Engineer: The target is elongation factor G-binding protein C-terminal treble-clef zinc-finger domain-containing protein.

Target sequence: MRPLTRDEVRAAIANTDPGERVRLPTWFDEVTWDRIDYLAWRDPRAPVHAYLVTDIDGTALGALLRQCPSQPALASRALMCDLCRATRRFNEVSLFTARRPAKDKRHRLSTRGLHLCTDLDCHTTVTTPPPTGPHDPPAADIIAARREGLRARTAAFLCSITDTRRPTTRRR

Starting binder: GDDDEPYAFEFDLATGRLLRLRDPDLSPSEVFRAAYERAVEDGLVVDYEEYLRDFEAAYAEVRRRQAQ

Backbone model:
């Protein structure tokens, strides 16, 4: 994705309360922007809170997420990340919630649940070369399609939280 | 395609009503806990048992609609 400034990232978070501080990660200056399709980090002071930001046509858009506690009774269950579509073990994908912003009274009092990679690193999964057979596309084409899917679903989720119209582009 | 919506559920925090369930493998207790804890954090919940009753009724209704 394109590099974002600290000011862009802070301004992008749409669902915080007035006066709520967005704390950037200590490693912000070390971000390798061309290797990611979203920026995500945990609040250094409240790690149950996480931030998710991407660029949508030159505009940074983001949300505050809250991680729900894991359910030990689900230890045998495989979970799919809603953004990267990787199916992983129960602790490798977590349920997060995002409150919709206060600007629309119909949506002010709603929250959405999102399954997301607990490490906030969908990029390792989408860039890992898959095994390919003679009838499969080249590994590079599969990776490119997975990255495009990650970008598109991240944008669609953040648009849905911020009451912004989703891109109407055809999927795949 | 259209079922690729990038979220697992949507919940009305004020009423305790489940609006949409996209992950059919989420149990009622998982959805309720995630939404109830958020409603309490936001200062919206007054009566736990009333909130749970509204949730359970809405959960059953959403499951019926999505099975059609």
């Amino acid at each position: 994705m394109r590099p974002l400034t600290r000011d862009e990232v802070r301004a992008a978070i749409a669902n915080t309360d007035p006066g709520e501080r967005v704390r950037l990660p200590t490693w912000f200056d070390e971000v390798t922007w061309d290797r990611i399709d979203y920026l995500a980090w945990r609040d250094p002071r409240a790690p149950v809170h996480a931030y998710l930001v991407t660029d949508i046509d030159g505009t940074a858009l983001g949300a505050l997420l809250r991680q729900c506690p894991s359910q030990p009774a689900l230890a045998s269950r495989a979970l799919m990340c809603d953004l990267c579509r990787a199916t992983r073990r129960f602790n490798e994908v977590s349920l997060f919630t995002a409150r919709r912003p206060a600007k629309d009274k119909r949506h002010r009092l709603s929250t959405r649940g999102l399954h997301l990679c607990t490490d906030l690193d969908c990029h390792t999964t989408v860039t890992t070369p898959p095994p390919t057979g003679p009838h499969d596309p080249p590994a590079a084409d599969i990776i490119a399609a997975r990255r495009e899917g990650l970008r598109a679903r991240t944008a669609a989720f953040l648009c849905s939280i911020t009451d912004t119209r989703r891109p109407t582009t055809r999927r795949r | 395609g259209d079922d690729d919506e990038p979220y697992a559920f949507e919940f009305d925090l004020a009423t305790g009503r489940l609006l949409r369930l996209r992950d059919p493998d989420l149990s009622p207790s998982e959805v309720f806990r995630a939404a109830y804890e958020r409603a309490v954090e936001d200062g919206l919940v007054v009566d736990y048992e009333e909130y749970l009753r509204d949730f359970e009724a809405a959960y059953a209704e959403v499951r019926r609609r999505q099975a059609q």

Analyst: All structures and binding outcomes here are computed predictions, not measurements.

Engineer: Is E30→Q in the binder likely to be harmful to binding?

Analyst: Yes, likely harmful. In the binder's first helix, E30 rests against target L74 and forms a salt bridge with target R77. Glutamine keeps the size but drops the charge, which may be why the variant has no reliable placement. The starting design remains the incumbent, our best so far.

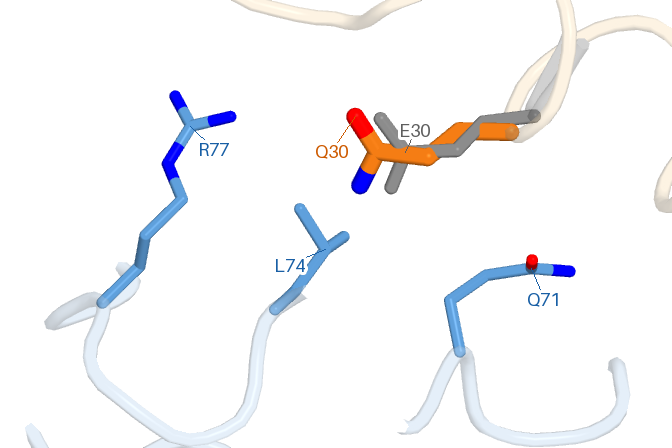
E30→Q near target Q71, L74 and R77, with the old side chain gray, the new one orange and target residues blue. Dashes in these pictures mark polar contacts in a single prediction; the text goes by what most predictions agree on, which may be fewer bonds.

Engineer: How does E10→W with D25→Q look for binding?

Analyst: Very poor; predicted binding deteriorates sharply. E10, on the binder's first strand, pairs with target R100 and R112, while loop residue D25 only grazes target R77. The variant cannot be docked with confidence. Losing E10's salt bridges is the likelier cause, though the mutations aren't separated.

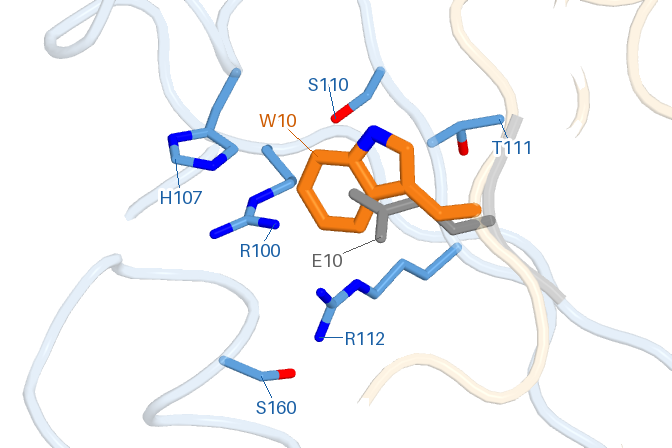
E10→W laid onto the earlier pose, near target R100, S110 and R112.

Engineer: True or false: with E10→K, the binder no longer binds the target as well as the incumbent.

Analyst: True, it is predicted to bind less well. Lysine brings a positive charge to where glutamate paired with target R100 and R112, and no dependable pose emerges. This position appears to need an acid.

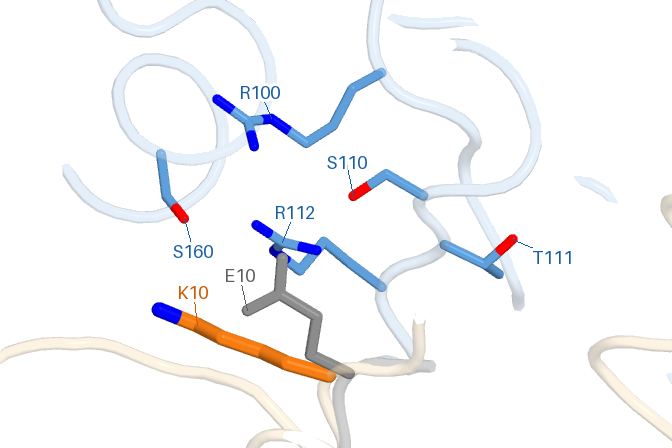
E10→K near target R100 and R112.

Engineer: Do P28→A, R38→Q and E50→K together favour binding or disfavour it?

Analyst: They favour it in the prediction, and this becomes the incumbent. R38, in the first helix, sat close to the like-charged target R99, whereas neutral Q38 nestles against it. Binder A34 also gains contact with target C68 and L95. Helix positions 28 and 50 make no lasting target contact before or after. Relieved repulsion is plausible, but no single mutation can take the credit.

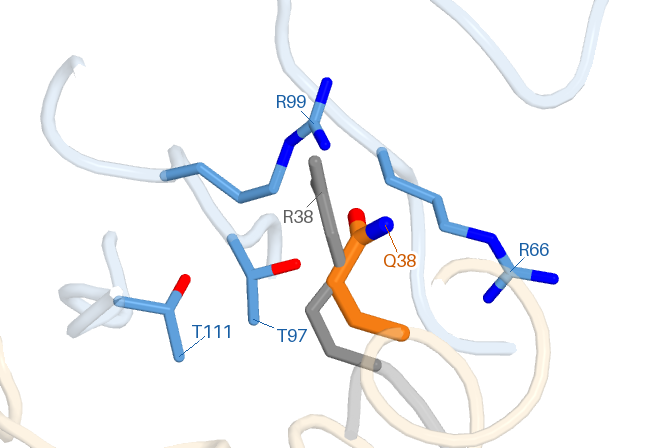
R38→Q near target R66, T97, R99 and T111.

Engineer: Does A14→R make this binder stickier to the target?

Analyst: Yes, predicted to be stickier, so it is carried forward. In the loop after the first strand, alanine only brushed target R108 and L109. Arginine lies against L109, so its long hydrocarbon stem may matter more than its charge.

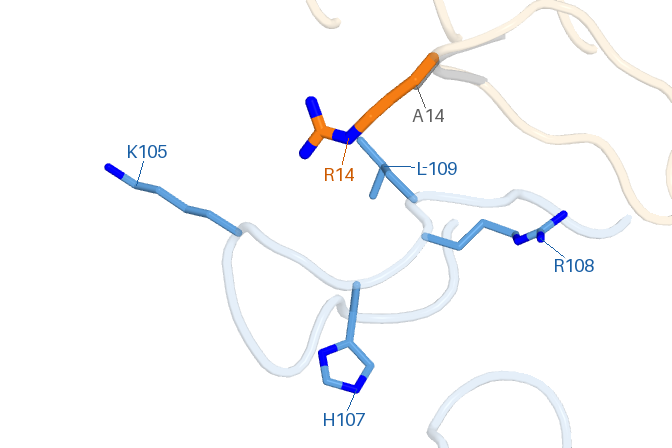
A14→R near target K105, H107, R108 and L109.

Engineer: E5→V, Y7→M and R33→N: good idea or bad idea for binding?

Analyst: Bad idea; modelled binding drops. In the binder's opening loop, V5 still touches target S160 but gives up E5's salt bridge to target R112. M7 keeps tyrosine's contact with R112 but loses target F157. In the helix, R33 lay against target C68, P69 and Q71, while N33 hardly reaches Q71. Binder D4 gains a salt bridge to target R166, but binder Q38 loses a hydrogen bond to target T97. The blame can't be assigned.

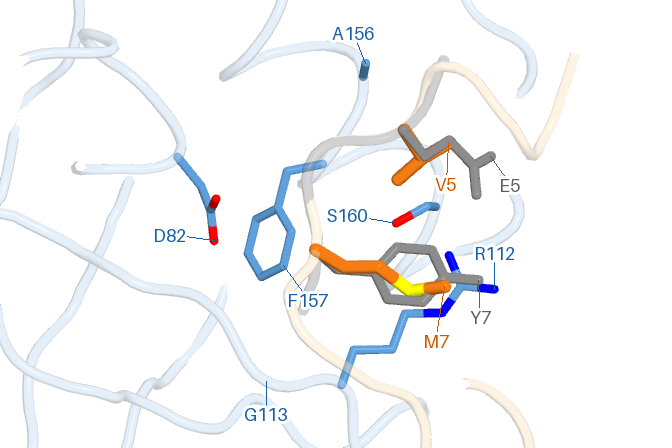
Y7→M and E5→V near target R112, F157 and S160.

Engineer: Is E5→V with F32→W likely to be harmful to binding?

Analyst: No, likely beneficial, and this is the new incumbent. V5 again keeps target S160 and forgoes the bridge to R112. Helix position 32 stays off the interface. Elsewhere, binder F11 settles against target T111, and binder R14 reaches target K105 and hydrogen-bonds to the backbone of target H107, while binder R33 leaves target C68. The mutated residues' own contacts don't explain the gain.

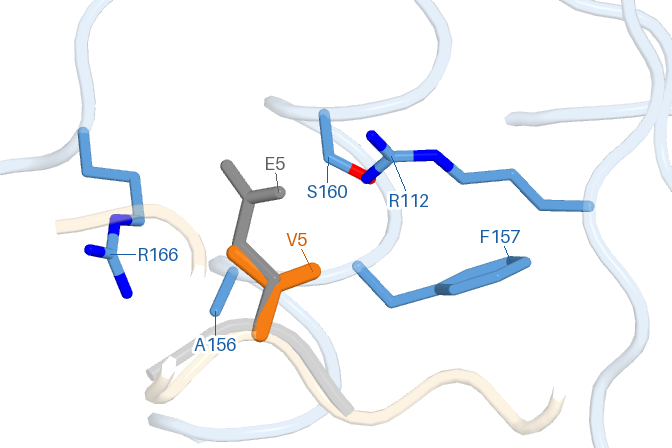
E5→V near target R112, S160 and R166.

Engineer: How does Y7→M with R33→N and V46→D look for binding?

Analyst: Unremarkable, with predicted binding about unchanged, so the incumbent stays. M7 again loses target F157, N33 scarcely meets target Q71, and loop position 46 has no stable contact either way. Binder D23 gains a hydrogen bond to target H115, while binder F11, R14 and L26 lose some packing. Y7→M and R33→N are evidently tolerable in this setting.

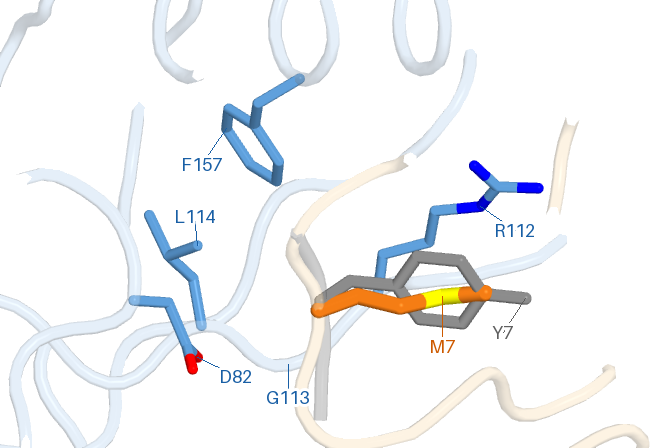
Y7→M near target R112 and F157.

Engineer: True or false: with D4→G and D42→L, the binder no longer binds the target as well as the incumbent.

Analyst: False; it is expected to bind about as well, and the incumbent stands. Loop residue D4 loses its salt bridge to target R166, leaving a glycine that skims target A156. In the first helix, L42 keeps aspartate's packing against target R99 without the charge pairing. Binder V5 and F11 also lose packing. Not every salt bridge seems essential.

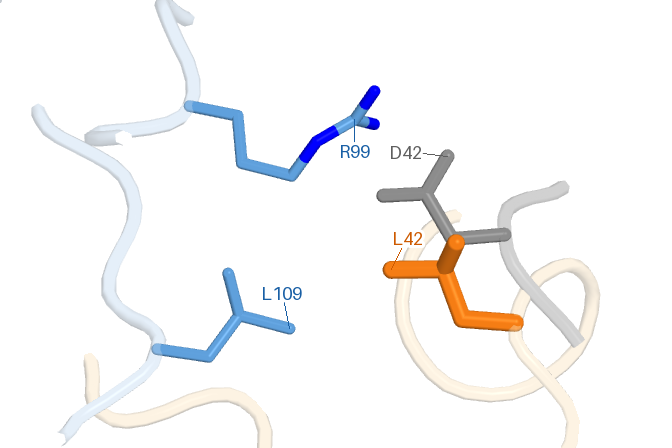
D42→L near target R99 and L109.

Engineer: Do F9→K, E10→Y and L44→I favour binding or disfavour it?

Analyst: They strongly disfavour it in the model, which finds no convincing pose. Binder F9 covered target L95 and G113 and shared backbone hydrogen bonding with G113, and lysine is a poor substitute on such a nonpolar patch. Tyrosine cannot reproduce E10's salt bridges to target R100 and R112. Loop residue L44 touched target L109. Any of these could contribute.

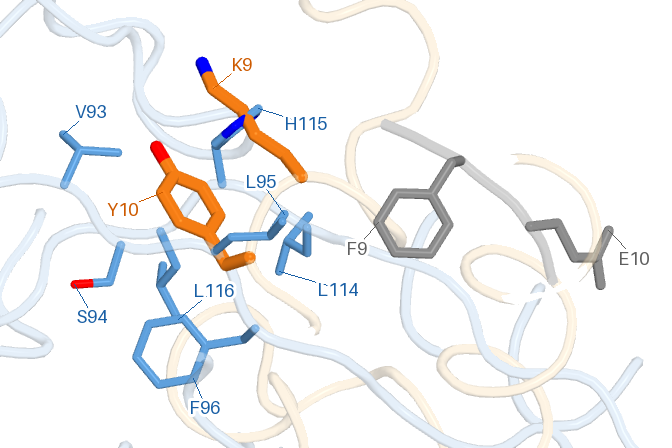
E10→Y and F9→K laid onto the earlier pose, with target L95, L114 and H115.

Engineer: Do D23→E, D25→E and E30→Y make this binder stickier to the target?

Analyst: No, far less sticky by prediction. Loop residue D23 lay against target H115, but the longer E23 approaches target D82, another negative charge. E25 keeps the contact with target R77. Y30 leaves target L74 for Q71 and L95. Binder R22 gains a salt bridge to D82, yet binder V5 loses target S160, and binder P6 loses target D82 and R153. The binder may be sitting differently.

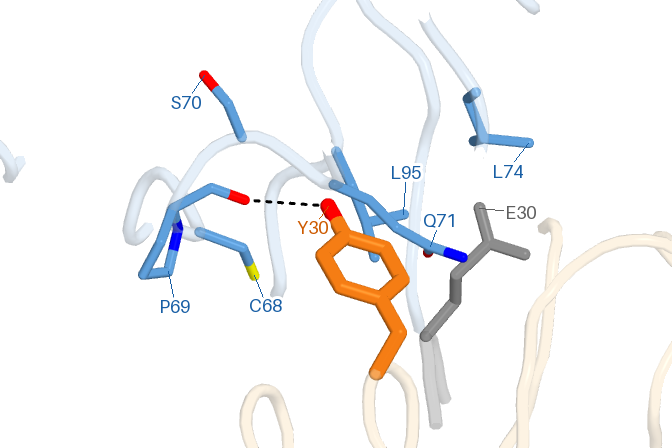
E30→Y near target Q71, L74 and L95.

Engineer: Q38→L with L44→Y: good idea or bad idea for binding?

Analyst: Bad idea; computed binding drops steeply, and the pose is uncertain. Binder Q38 rested on target R99, and binder L44 on target L109. Leucine at 38 removes a polar amide beside an arginine, and tyrosine at 44 adds bulk. Either could be responsible.

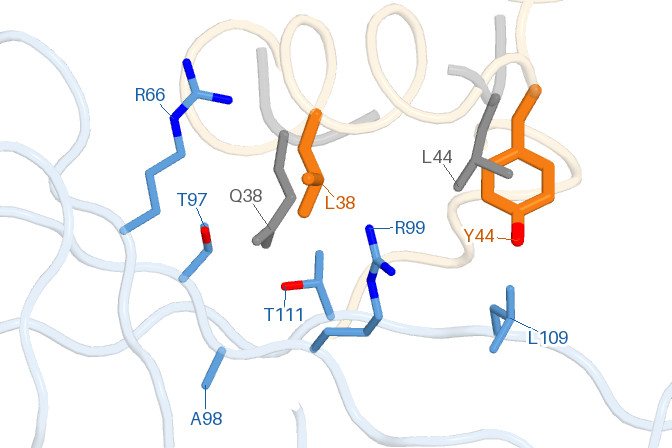
Q38→L and L44→Y near target R99, L109 and T111.

Engineer: Are Y7→T, R14→W and Q38→T likely to be harmful to binding?

Analyst: Yes, likely very harmful, with no trustworthy pose. Binder Y7 lay against target R112 and F157, and binder Q38 against target R99; threonine may be too short for either job. Binder R14 touched target K105 and L109 and bonded to the H107 backbone, a reach that rigid tryptophan may not match. Their separate effects are unknown.

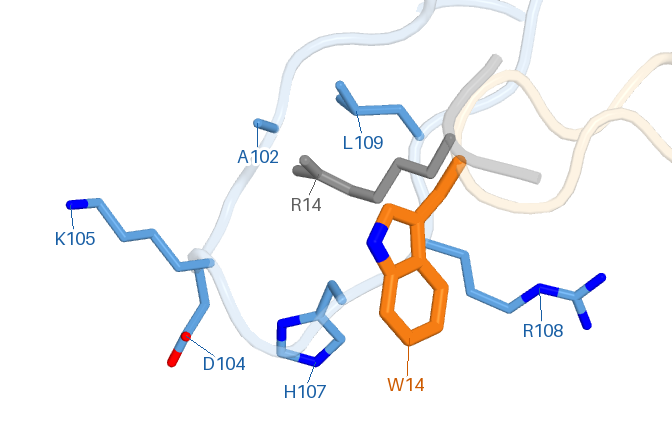
R14→W near target K105, H107 and L109.

Engineer: How does E30→H look for binding?

Analyst: Very poor; predicted binding falls a long way. Histidine leaves target L74, meets target Q71 and L95, and hydrogen-bonds to Q71. Binder R22 and D23 gain bonds to target D82 and H115, respectively, but binder V5 and P6 lose the same contacts as in the variant with Y30. A ring here may shift the binder. Every replacement so far also removes E30's charge, although the incumbent's model lacks its salt bridge to target R77.

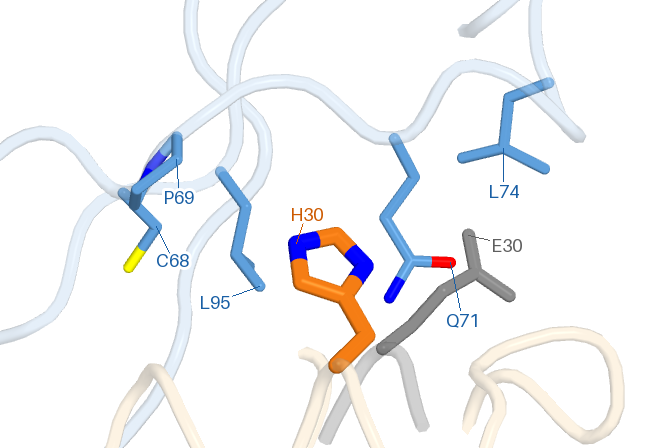
E30→H near target Q71, L74 and L95.

Engineer: True or false: with R33→N, D42→L and V62→A, the binder no longer binds the target as well as the incumbent.

Analyst: False; it is predicted to bind better and takes over as incumbent. N33 lets go of target Q71, which binder E30 now touches. L42 stays against target R99 without the salt bridge. Position 62, in the second helix, remains away from the target. Binder Q38 gains packing on target T111 as binder F11 loses it. R33→N and D42→L each appeared in a neutral variant, and these contacts don't clearly explain the improvement.

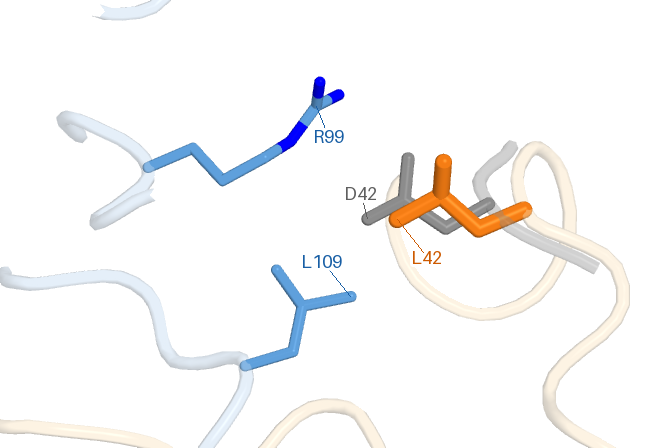
D42→L near target R99 and L109, with the old binder laid onto the new pose.

Engineer: Do A34→V and L42→I favour binding or disfavour it?

Analyst: They heavily disfavour predicted binding. In the first helix, A34 touches target C68, and valine adds target T97. I42 only grazes target R99 and L109, where leucine sat firmly against R99. Both new side chains branch near the backbone, which suits helices poorly and may spoil the fit.

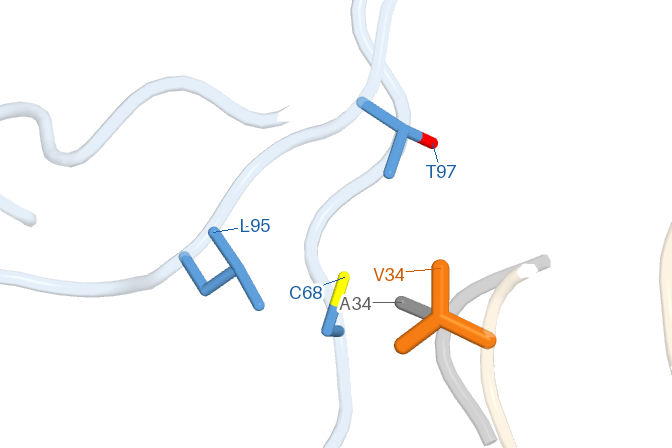
A34→V near target C68, L95 and T97.

Engineer: Does A34→L make this binder stickier to the target?

Analyst: No, predicted to be less sticky. Leucine keeps target C68 and adds L95 and T97, but binder Q38 loses its hydrogen bond and packing with target T111. Extra bulk may push the helix away, which would also fit the valine variant.

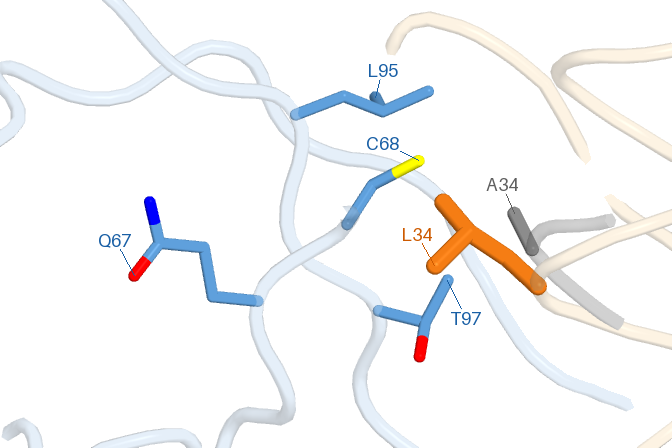
A34→L near target C68, L95 and T97.

Engineer: E10→M, D12→Y and R14→L: good idea or bad idea for binding?

Analyst: Bad idea; expected binding plunges, and no pose is credible. On the binder's strand, E10 paired with target R100 and R112 and hydrogen-bonded to target S110, while D12 paired with target R108. Binder R14 lay against target L109. Stripping the acids that face this basic surface is a plausible cause, though the mutations aren't separated.

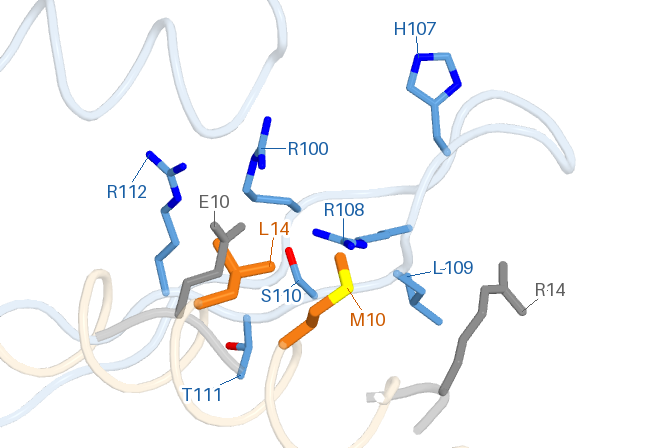
E10→M and R14→L laid onto the earlier pose, near target R100, R108, L109 and R112.

Engineer: Which design is best overall?

Analyst: The incumbent carrying E5→V, A14→R, P28→A, F32→W, R33→N, R38→Q, D42→L, E50→K and V62→A. It is predicted to bind far better than the start, with a confidently modelled interface.

Final sequence: GDDDVPYAFEFDLRTGRLLRLRDPDLSASEVWNAAYEQAVELGLVVDYEKYLRDFEAAYAEARRRQAQ

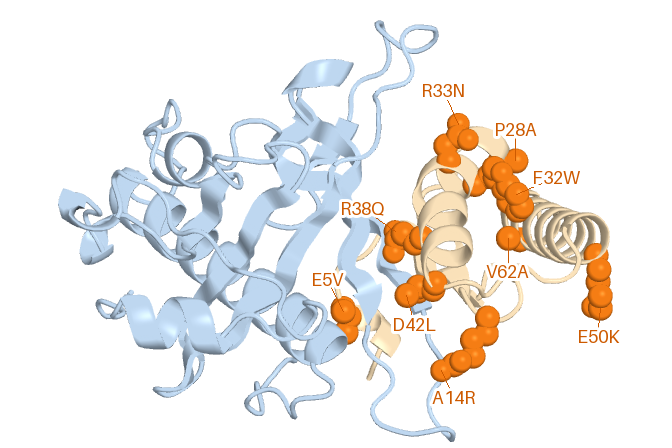
The final complex, with the target pale blue, the binder pale orange and side chains that differ from the start as orange spheres.

Engineer: What does this target want from a binder?

Analyst: The predictions favour a strand, binder A8 to F11 and on to L13, that pairs its backbone with target G113, T111 and L109. Along it, they favour an acid at 10 facing target R100 and R112, since every replacement fared worse. The best design also has an acid at 12 for target R108, hydrophobic F9 over target L95, and P6 and Y7 against target F157, though none was tested alone. At 14, long, flexible arginine is preferred to alanine.

On the binder's first helix, the predictions favour glutamate at 30 near target Q71 and R77, small alanine at 34 against target C68, and neutral, polar glutamine at 38, which bonds to target T97 and T111. Leucine at 42 can rest on target R99 without a salt bridge.

They argue against removing the acids at 10 or 30, putting a ring at 30, enlarging 34 and, less certainly, placing a positive charge beside target R99. More contacts at one position can come with weaker predicted binding overall.